# Nanobody variants against an Enterobacteriaceae phage protein

Target, a phage protein from Enterobacteriaceae: MTHTVTRLLPEAFERLAAIKAKYPDMKHTALVGELLKESVSLTPFDNVKGVAEGSKAIRITTGQLELLKAQSAVAGCSMIQVLSAKVHQLADKLEV

Starting nanobody (VHH), numbered sequentially along the chain: EVQLVESGGGLVQPGGSLTLSCAASGFTLDVIVEAWYRQAPGKKRELVAGITRGGLEIYMDSVKGRFTISRDNAKNSVYLQMNSLRAEDTAVYYCARVVDDPDDFPFKTHWGQGTLVTVSS

The two are predicted to dock like this:
Amino acid sequence: MTHTVTRLLPEAFERLAAIKAKYPDMKHTALVGELLKESVSLTPFDNVKGVAEGSKAIRITTGQLELLKAQSAVAGCSMIQVLSAKVHQLADKLEV
Amino acid sequence: EVQLVESGGGLVQPGGSLTLSCAASGFTLDVIVEAWYRQAPGKKRELVAGITRGGLEIYMDSVKGRFTISRDNAKNSVYLQMNSLRAEDTAVYYCARVVDDPDDFPFKTHWGQGTLVTVSS
């Protein structure tokens, strides 16, 4: 299984760490898989270049990245915005 | 190397209070979450309370309203105020830090050694 990196906005990275703290036995790859199952609703106003400042890298498999690319294309939003929104939505569901 | 040392555990009657402390020593890492876990005999270790770098507080349902996590960055310490203690709160309590670590990317968890809390009549 080949890995690469993708990025999260700083607040989403913090919330991902909170999910990991709540579910310490969940492997990172499985957590990313759960994120990719989240359906998020984004608007065109979410596509802001300056929002990438201070972003954090996370590990992702190449297969998961290809799925995220497809989701990004459908949403018309960057991968960082899409994945960050998924983190917030999952964190809300998990009450973290 | 970061070391985490818990203190404040002990025997307490139901309805009583305890304050747990977790002092970190050594080099300070990029800490994202500071947390307390507990493990009762025969059970899995579970998150009790956590506080993120941004100040978001997380509590398990059974301790909400009774336990309060707090942080003193000047002392590099985290506290758990436990009020209205119940028999089911009996466990070994562990402090932990989730850090941004380039070698165990994206997260590494450092664990303390644990402090025993016994709630008994």

All structures and binding effects here are computed predictions, not experimental measurements.

## CDR3 and CDR2 at the target's strands and helices

The first mutant is Phe105Met, in CDR3, where phenylalanine rests against the target's strand residues Val5, Ile58 and Arg59. Predicted affinity after the swap is about unchanged, so the starting design remains the reference, the best design so far and the basis for the next mutant. Methionine touches target Ala57 instead, which suggests that another sizeable nonpolar side chain can serve here.

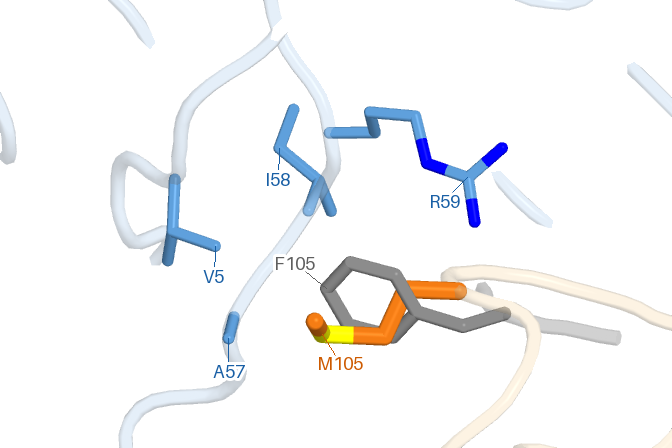
Phe105Met beside target Val5, Ala57, Ile58 and Arg59, with the old side chain gray, the new one orange and target residues blue. Here and below, any dashes link polar atoms that lie close in one sampled model; the description keeps to bonds found in a majority of the models.

Gly54Lys adds a long, positive side chain in CDR2, where the glycine backbone hydrogen-bonds to target Glu14. With this swap in the binder, predicted affinity holds, and the reference stays. Lys54 trades that bond for a salt bridge to target Glu11, while binder Asp30 loses its bridge to target Lys56 and binder Ile58 leaves target Ala18. The gain and the losses may roughly cancel.

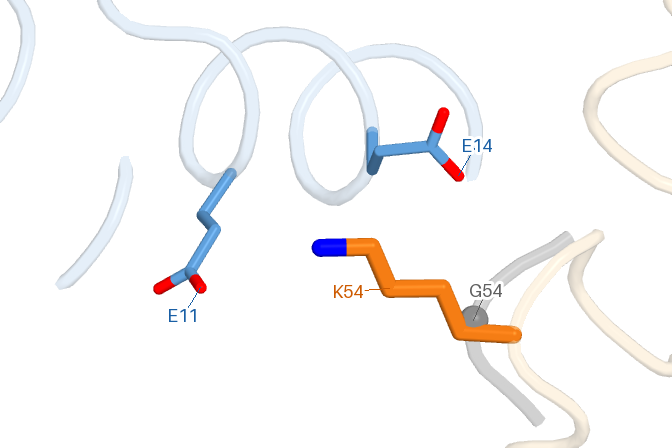
Gly54Lys with target Glu11 and Glu14.

Phe105Tyr adds a hydroxyl to the ring lying against target Val5, Ile58 and Arg59. The binder bearing it is predicted to underperform the reference. No reliable bound pose emerges, so its contacts are unknown, but the hydroxyl may be too polar or too bulky for this site.

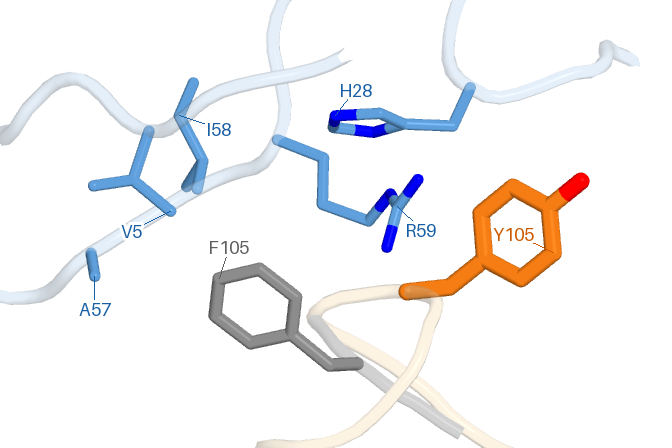
Phe105Tyr with target Val5, His28, Ala57, Ile58 and Arg59.

Ile58Asp replaces the binder's CDR2 isoleucine, which touches target Ala18 and Val96. This mutant is classed as affinity-lowering in the prediction, and its placement is uncertain. A carboxylate probably makes a poor partner for those nonpolar residues, since it would give up water with little in return.

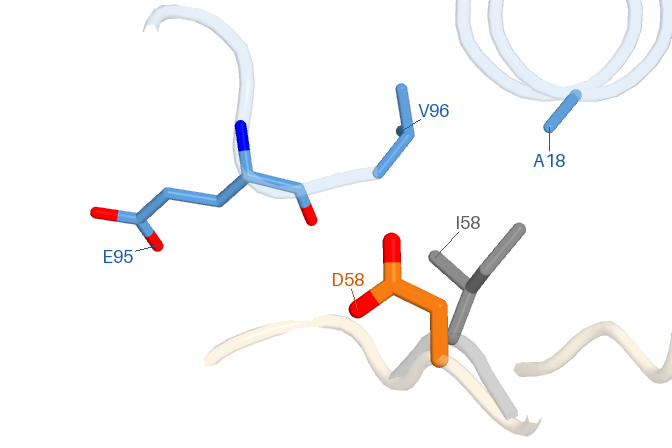
Binder swap Ile58Asp, overlaid on the reference pose, with target Ala18, Glu95 and Val96.

Phe107Pro removes a CDR3 ring that sits against the target's helical residues Phe13, Leu16, Ala17 and Lys20. In sum, the swap is a predicted setback, with no dependable pose to inspect. Proline cannot span the same surface and also constrains the backbone, and either effect could be responsible.

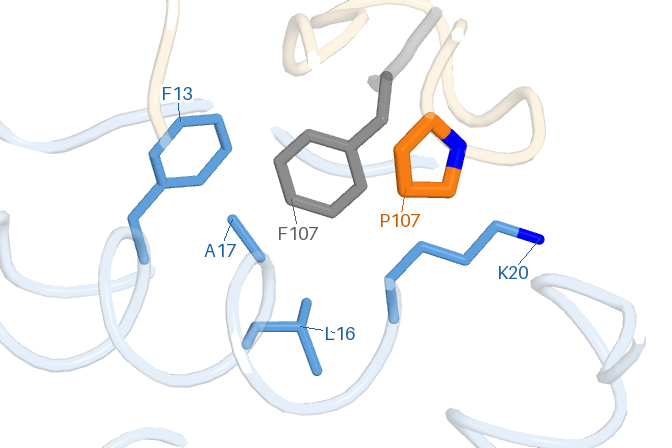
Phe107Pro, overlaid on the reference pose, with target Phe13, Leu16, Ala17 and Lys20.

## Polar contacts at target Lys56 and Glu14

Asp100Leu changes a CDR3 residue that leans on target Phe13 and forms a salt bridge with target Lys56. Its effect on this binder is to lower predicted affinity. The mutant cannot be placed with confidence. Leucine might suit the neighboring ring but cannot pair with lysine, so the missing charge is a likely cause.

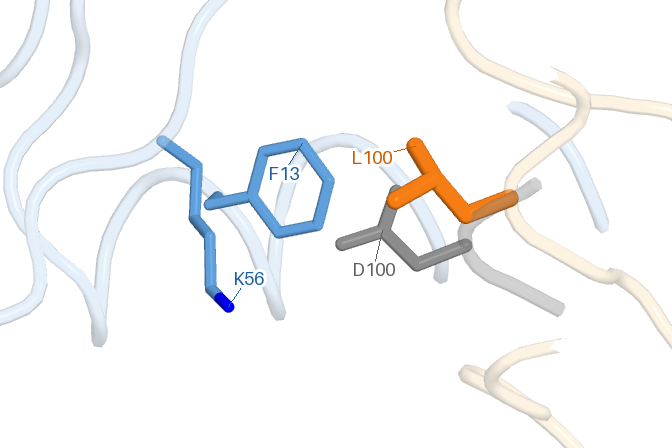
Asp100Leu with target Phe13 and Lys56.

Asp30Asn, in CDR1, turns another salt-bridge partner of target Lys56 into a neutral amide of similar size. Computed affinity after the swap is reduced, and the bound arrangement is unresolved. Negative charge may help in this region, although the bridge alone is an incomplete explanation, since Gly54Lys loses it at no net cost.

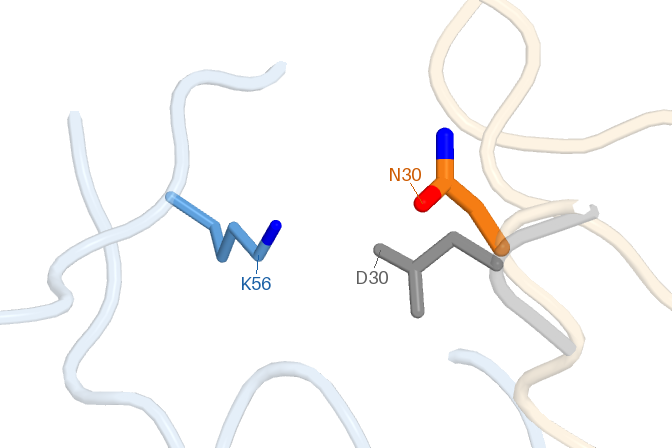
Asp30Asn with target Lys56.

Arg53His/Gly54Asn changes adjacent CDR2 residues whose backbones hydrogen-bond to target Glu14. When both swaps go into the binder, predicted affinity falls. There is no trustworthy pose for this mutant. The pair may reshape the turn that presents those backbone groups, but the loss cannot be assigned to either swap.

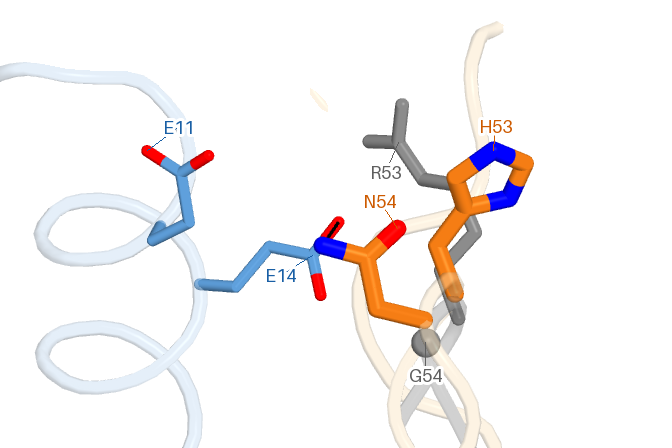
Arg53His/Gly54Asn with target Glu11 and Glu14.

Arg53Ser changes only the arginine of that pair, which bonds to target Glu14 through its main chain. The binder carrying it falls short of the reference in the prediction, and its pose is also uncertain. Serine has the same backbone groups, so the known contact does not explain the result. Arginine may help support the loop's shape.

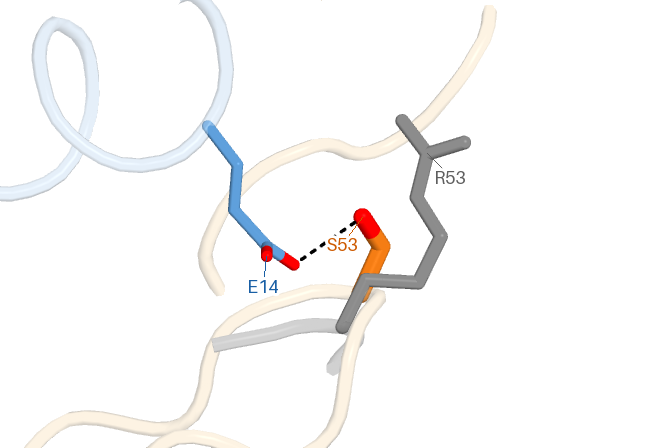
Arg53Ser with target Glu14.

## CDR3 around target His28 and the Lys56–Arg59 strand

Asp104Glu lengthens an acidic CDR3 side chain that has no persistent contact with the target. The predicted verdict is an improvement, and this mutant becomes the reference. Glu104 has no lasting partner on the target either, so the contacts leave the gain unexplained.

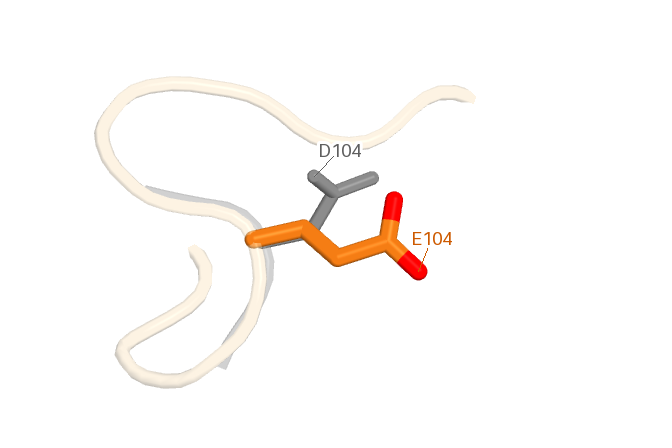
Asp104Glu, with no target residue near enough to be drawn.

Pro106Thr, made with Glu104 in place, replaces a proline touching target His28 and Ile58. The swap raises predicted affinity by a large margin, and the reference now carries Asp104Glu/Pro106Thr. Thr106 lies against target His28 and Arg59, and its neighbors change too. Binder Glu104 gains a salt bridge to that arginine, and the hydrogen bond from the binder's Phe105 backbone now goes to the arginine's main chain. Binder Arg53 also no longer sits close to the like charge of target Lys56. Removing proline's constraint plausibly lets CDR3 settle along the strand, which would explain why the effects reach beyond the swapped residue.

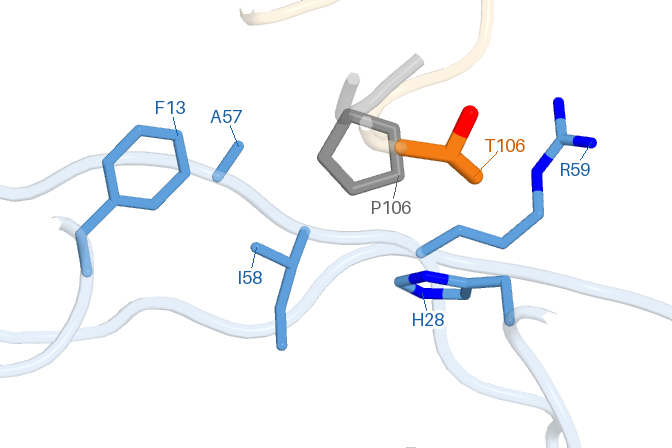
Pro106Thr with target Phe13, His28, Ala57, Ile58 and Arg59.

Phe105Asp puts a short acid in place of a residue that now covers target Val5, Ala57, Ile58 and Arg59 and bonds to the Arg59 backbone. Predicted affinity after this swap is sharply reduced. Asp105 touches only target His28, and the backbone bond is gone. Binder Glu104 loses its bridge to target Arg59, Thr106 loses its packing there, and binder Thr52 no longer rests on target Glu14. A charge on this largely nonpolar patch seems to displace the loop, even with an arginine nearby.

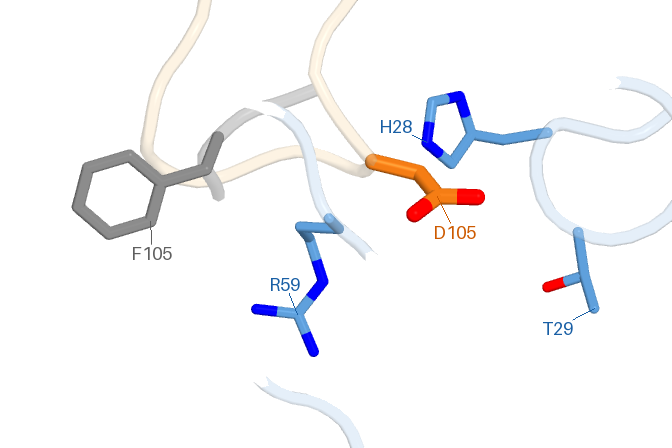
Phe105Asp, with the reference binder overlaid on the mutant's pose, beside target His28, Thr29 and Arg59.

Phe105Gly removes the side chain altogether from the same patch of target Val5 and Ala57 to Arg59. With glycine in the binder, modelled affinity falls. The main-chain bond to target Arg59 survives while the packing disappears, which suggests that the side chain contributes something the backbone bond cannot replace.

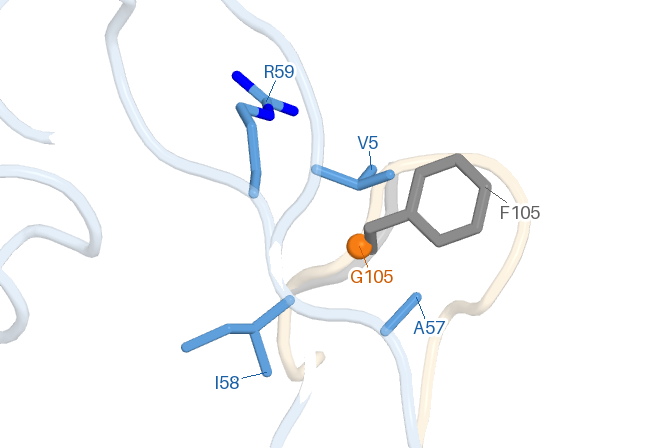
Phe105Gly with target Val5, Ala57, Ile58 and Arg59.

Asp100Gln/Thr106Leu alters both the aspartate that meets target Phe13 and Lys56 and the threonine that meets target His28 and Arg59. The binder bearing the pair is predicted to underperform the reference. Gln100 still touches target Phe13 but exchanges its salt bridge for a hydrogen bond to the target's Ala57 backbone, while Leu106 keeps threonine's partners. Binder Glu104 loses its bridge to target Arg59, and binder Arg53 again approaches target Lys56. Poorer charge pairing is a likely cause, in line with Asp100Leu, although neither swap is tested alone.

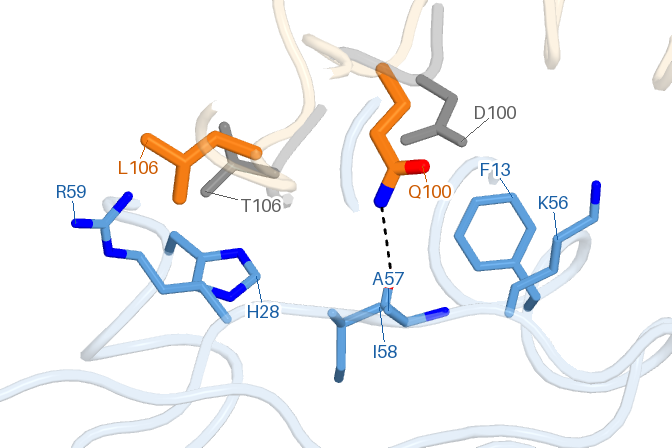
Asp100Gln/Thr106Leu with target Phe13, His28, Lys56, Ala57 and Arg59.

Asp100Glu extends by one carbon the acid that contacts target Phe13 and Lys56. The prediction marks this mutant as affinity-preserving, and the reference keeps aspartate. Glu100 retains both the packing and the salt bridge, so charge appears to matter more here than exact length.

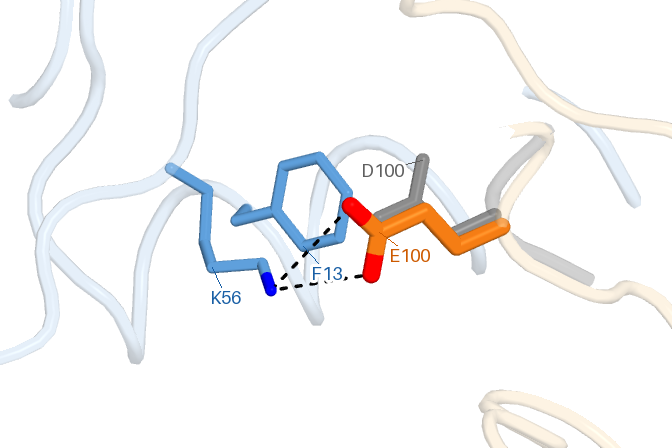
Asp100Glu with target Phe13 and Lys56.

## The CDR2 flank and the patch at target Val5

Leu56Arg/Glu57Leu changes a CDR2 leucine that only grazes target Val96 and a glutamate with no regular target partner. Taken together, the swaps are a predicted improvement, and both join the reference. Arg56 lies against target Arg15 despite their shared positive charge, while Leu57 makes no consistent contact. Arginines can stack their flat ends, which might offset the repulsion, but removing the binder's Glu57 could also matter. Neither swap can be credited separately.

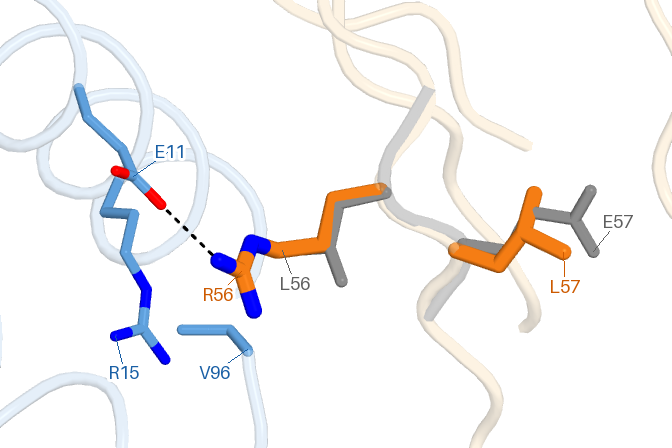
Leu56Arg/Glu57Leu with target Glu11, Arg15 and Val96.

Phe105Leu puts a branched aliphatic side chain where the ring meets target Val5, Ala57, Ile58 and Arg59. This leaves predicted affinity about where it is, and the reference keeps phenylalanine. Leucine reaches the same residues and preserves the main-chain bond to target Arg59. As with methionine, nonpolar bulk seems to be enough without an aromatic ring.

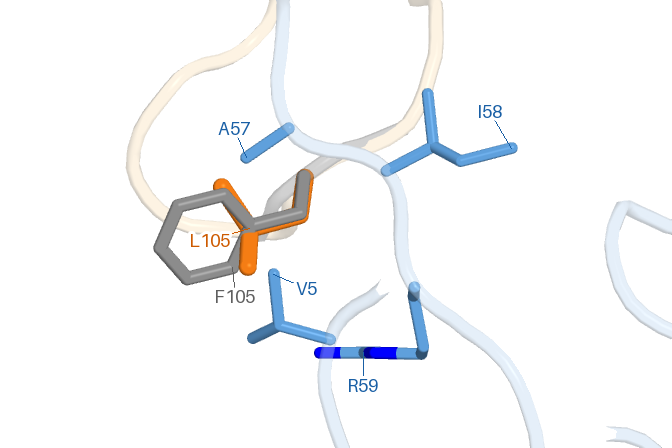
Phe105Leu with target Val5, Ala57, Ile58 and Arg59.

## The whole interface

The best design overall carries Leu56Arg/Glu57Leu/Asp104Glu/Pro106Thr. It is predicted to bind far better than the starting nanobody, and its interface is modelled with confidence.

Its sequence: EVQLVESGGGLVQPGGSLTLSCAASGFTLDVIVEAWYRQAPGKKRELVAGITRGGRLIYMDSVKGRFTISRDNAKNSVYLQMNSLRAEDTAVYYCARVVDDPDEFTFKTHWGQGTLVTVSS

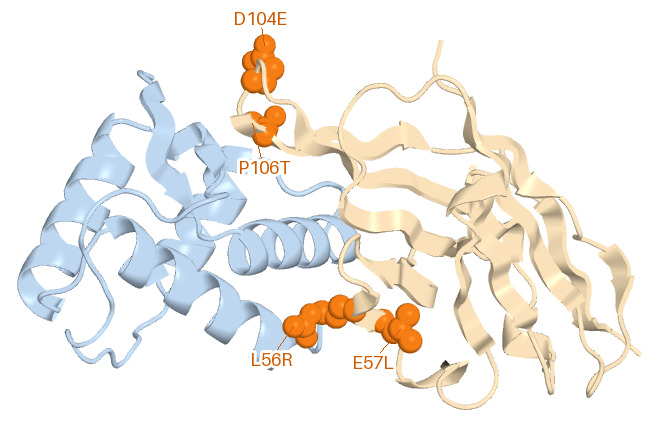
The final complex, with the target pale blue, the binder pale orange and the side chains of Leu56Arg/Glu57Leu/Asp104Glu/Pro106Thr as orange spheres.

The predictions favor a binder whose CDR3 engages both the target's helical face and its Lys56–Arg59 strand. Binder position 107 suits phenylalanine against the helix, although proline is the only alternative tried. Position 105 calls for a sizeable nonpolar side chain, with phenylalanine, leucine and methionine comparable in the backgrounds tested. Position 100 favors either acid opposite target Lys56. Threonine is strongly preferred to proline at 106, and glutamate is preferred to aspartate at 104, where it pairs with target Arg59 once Thr106 is present.

In the binder's other loops, the predictions favor keeping Ile58 against target Val96 and taking Arg56 and Leu57 together. They also favor retaining Asp30 and Arg53, though neither has a steady target contact in the final model, while position 54 accepts glycine or lysine. Binder Ile32, Val33, Tyr37, Leu47, Thr52, Val98 and Trp111 add contacts along the target from Phe13 to Pro24, but their preferences are untested.

The binder changes that the predictions disfavor are aspartate at 105 above all, along with tyrosine or glycine there, aspartate at 58, proline at 106 or 107, and loss of the negative charge at 30 or 100.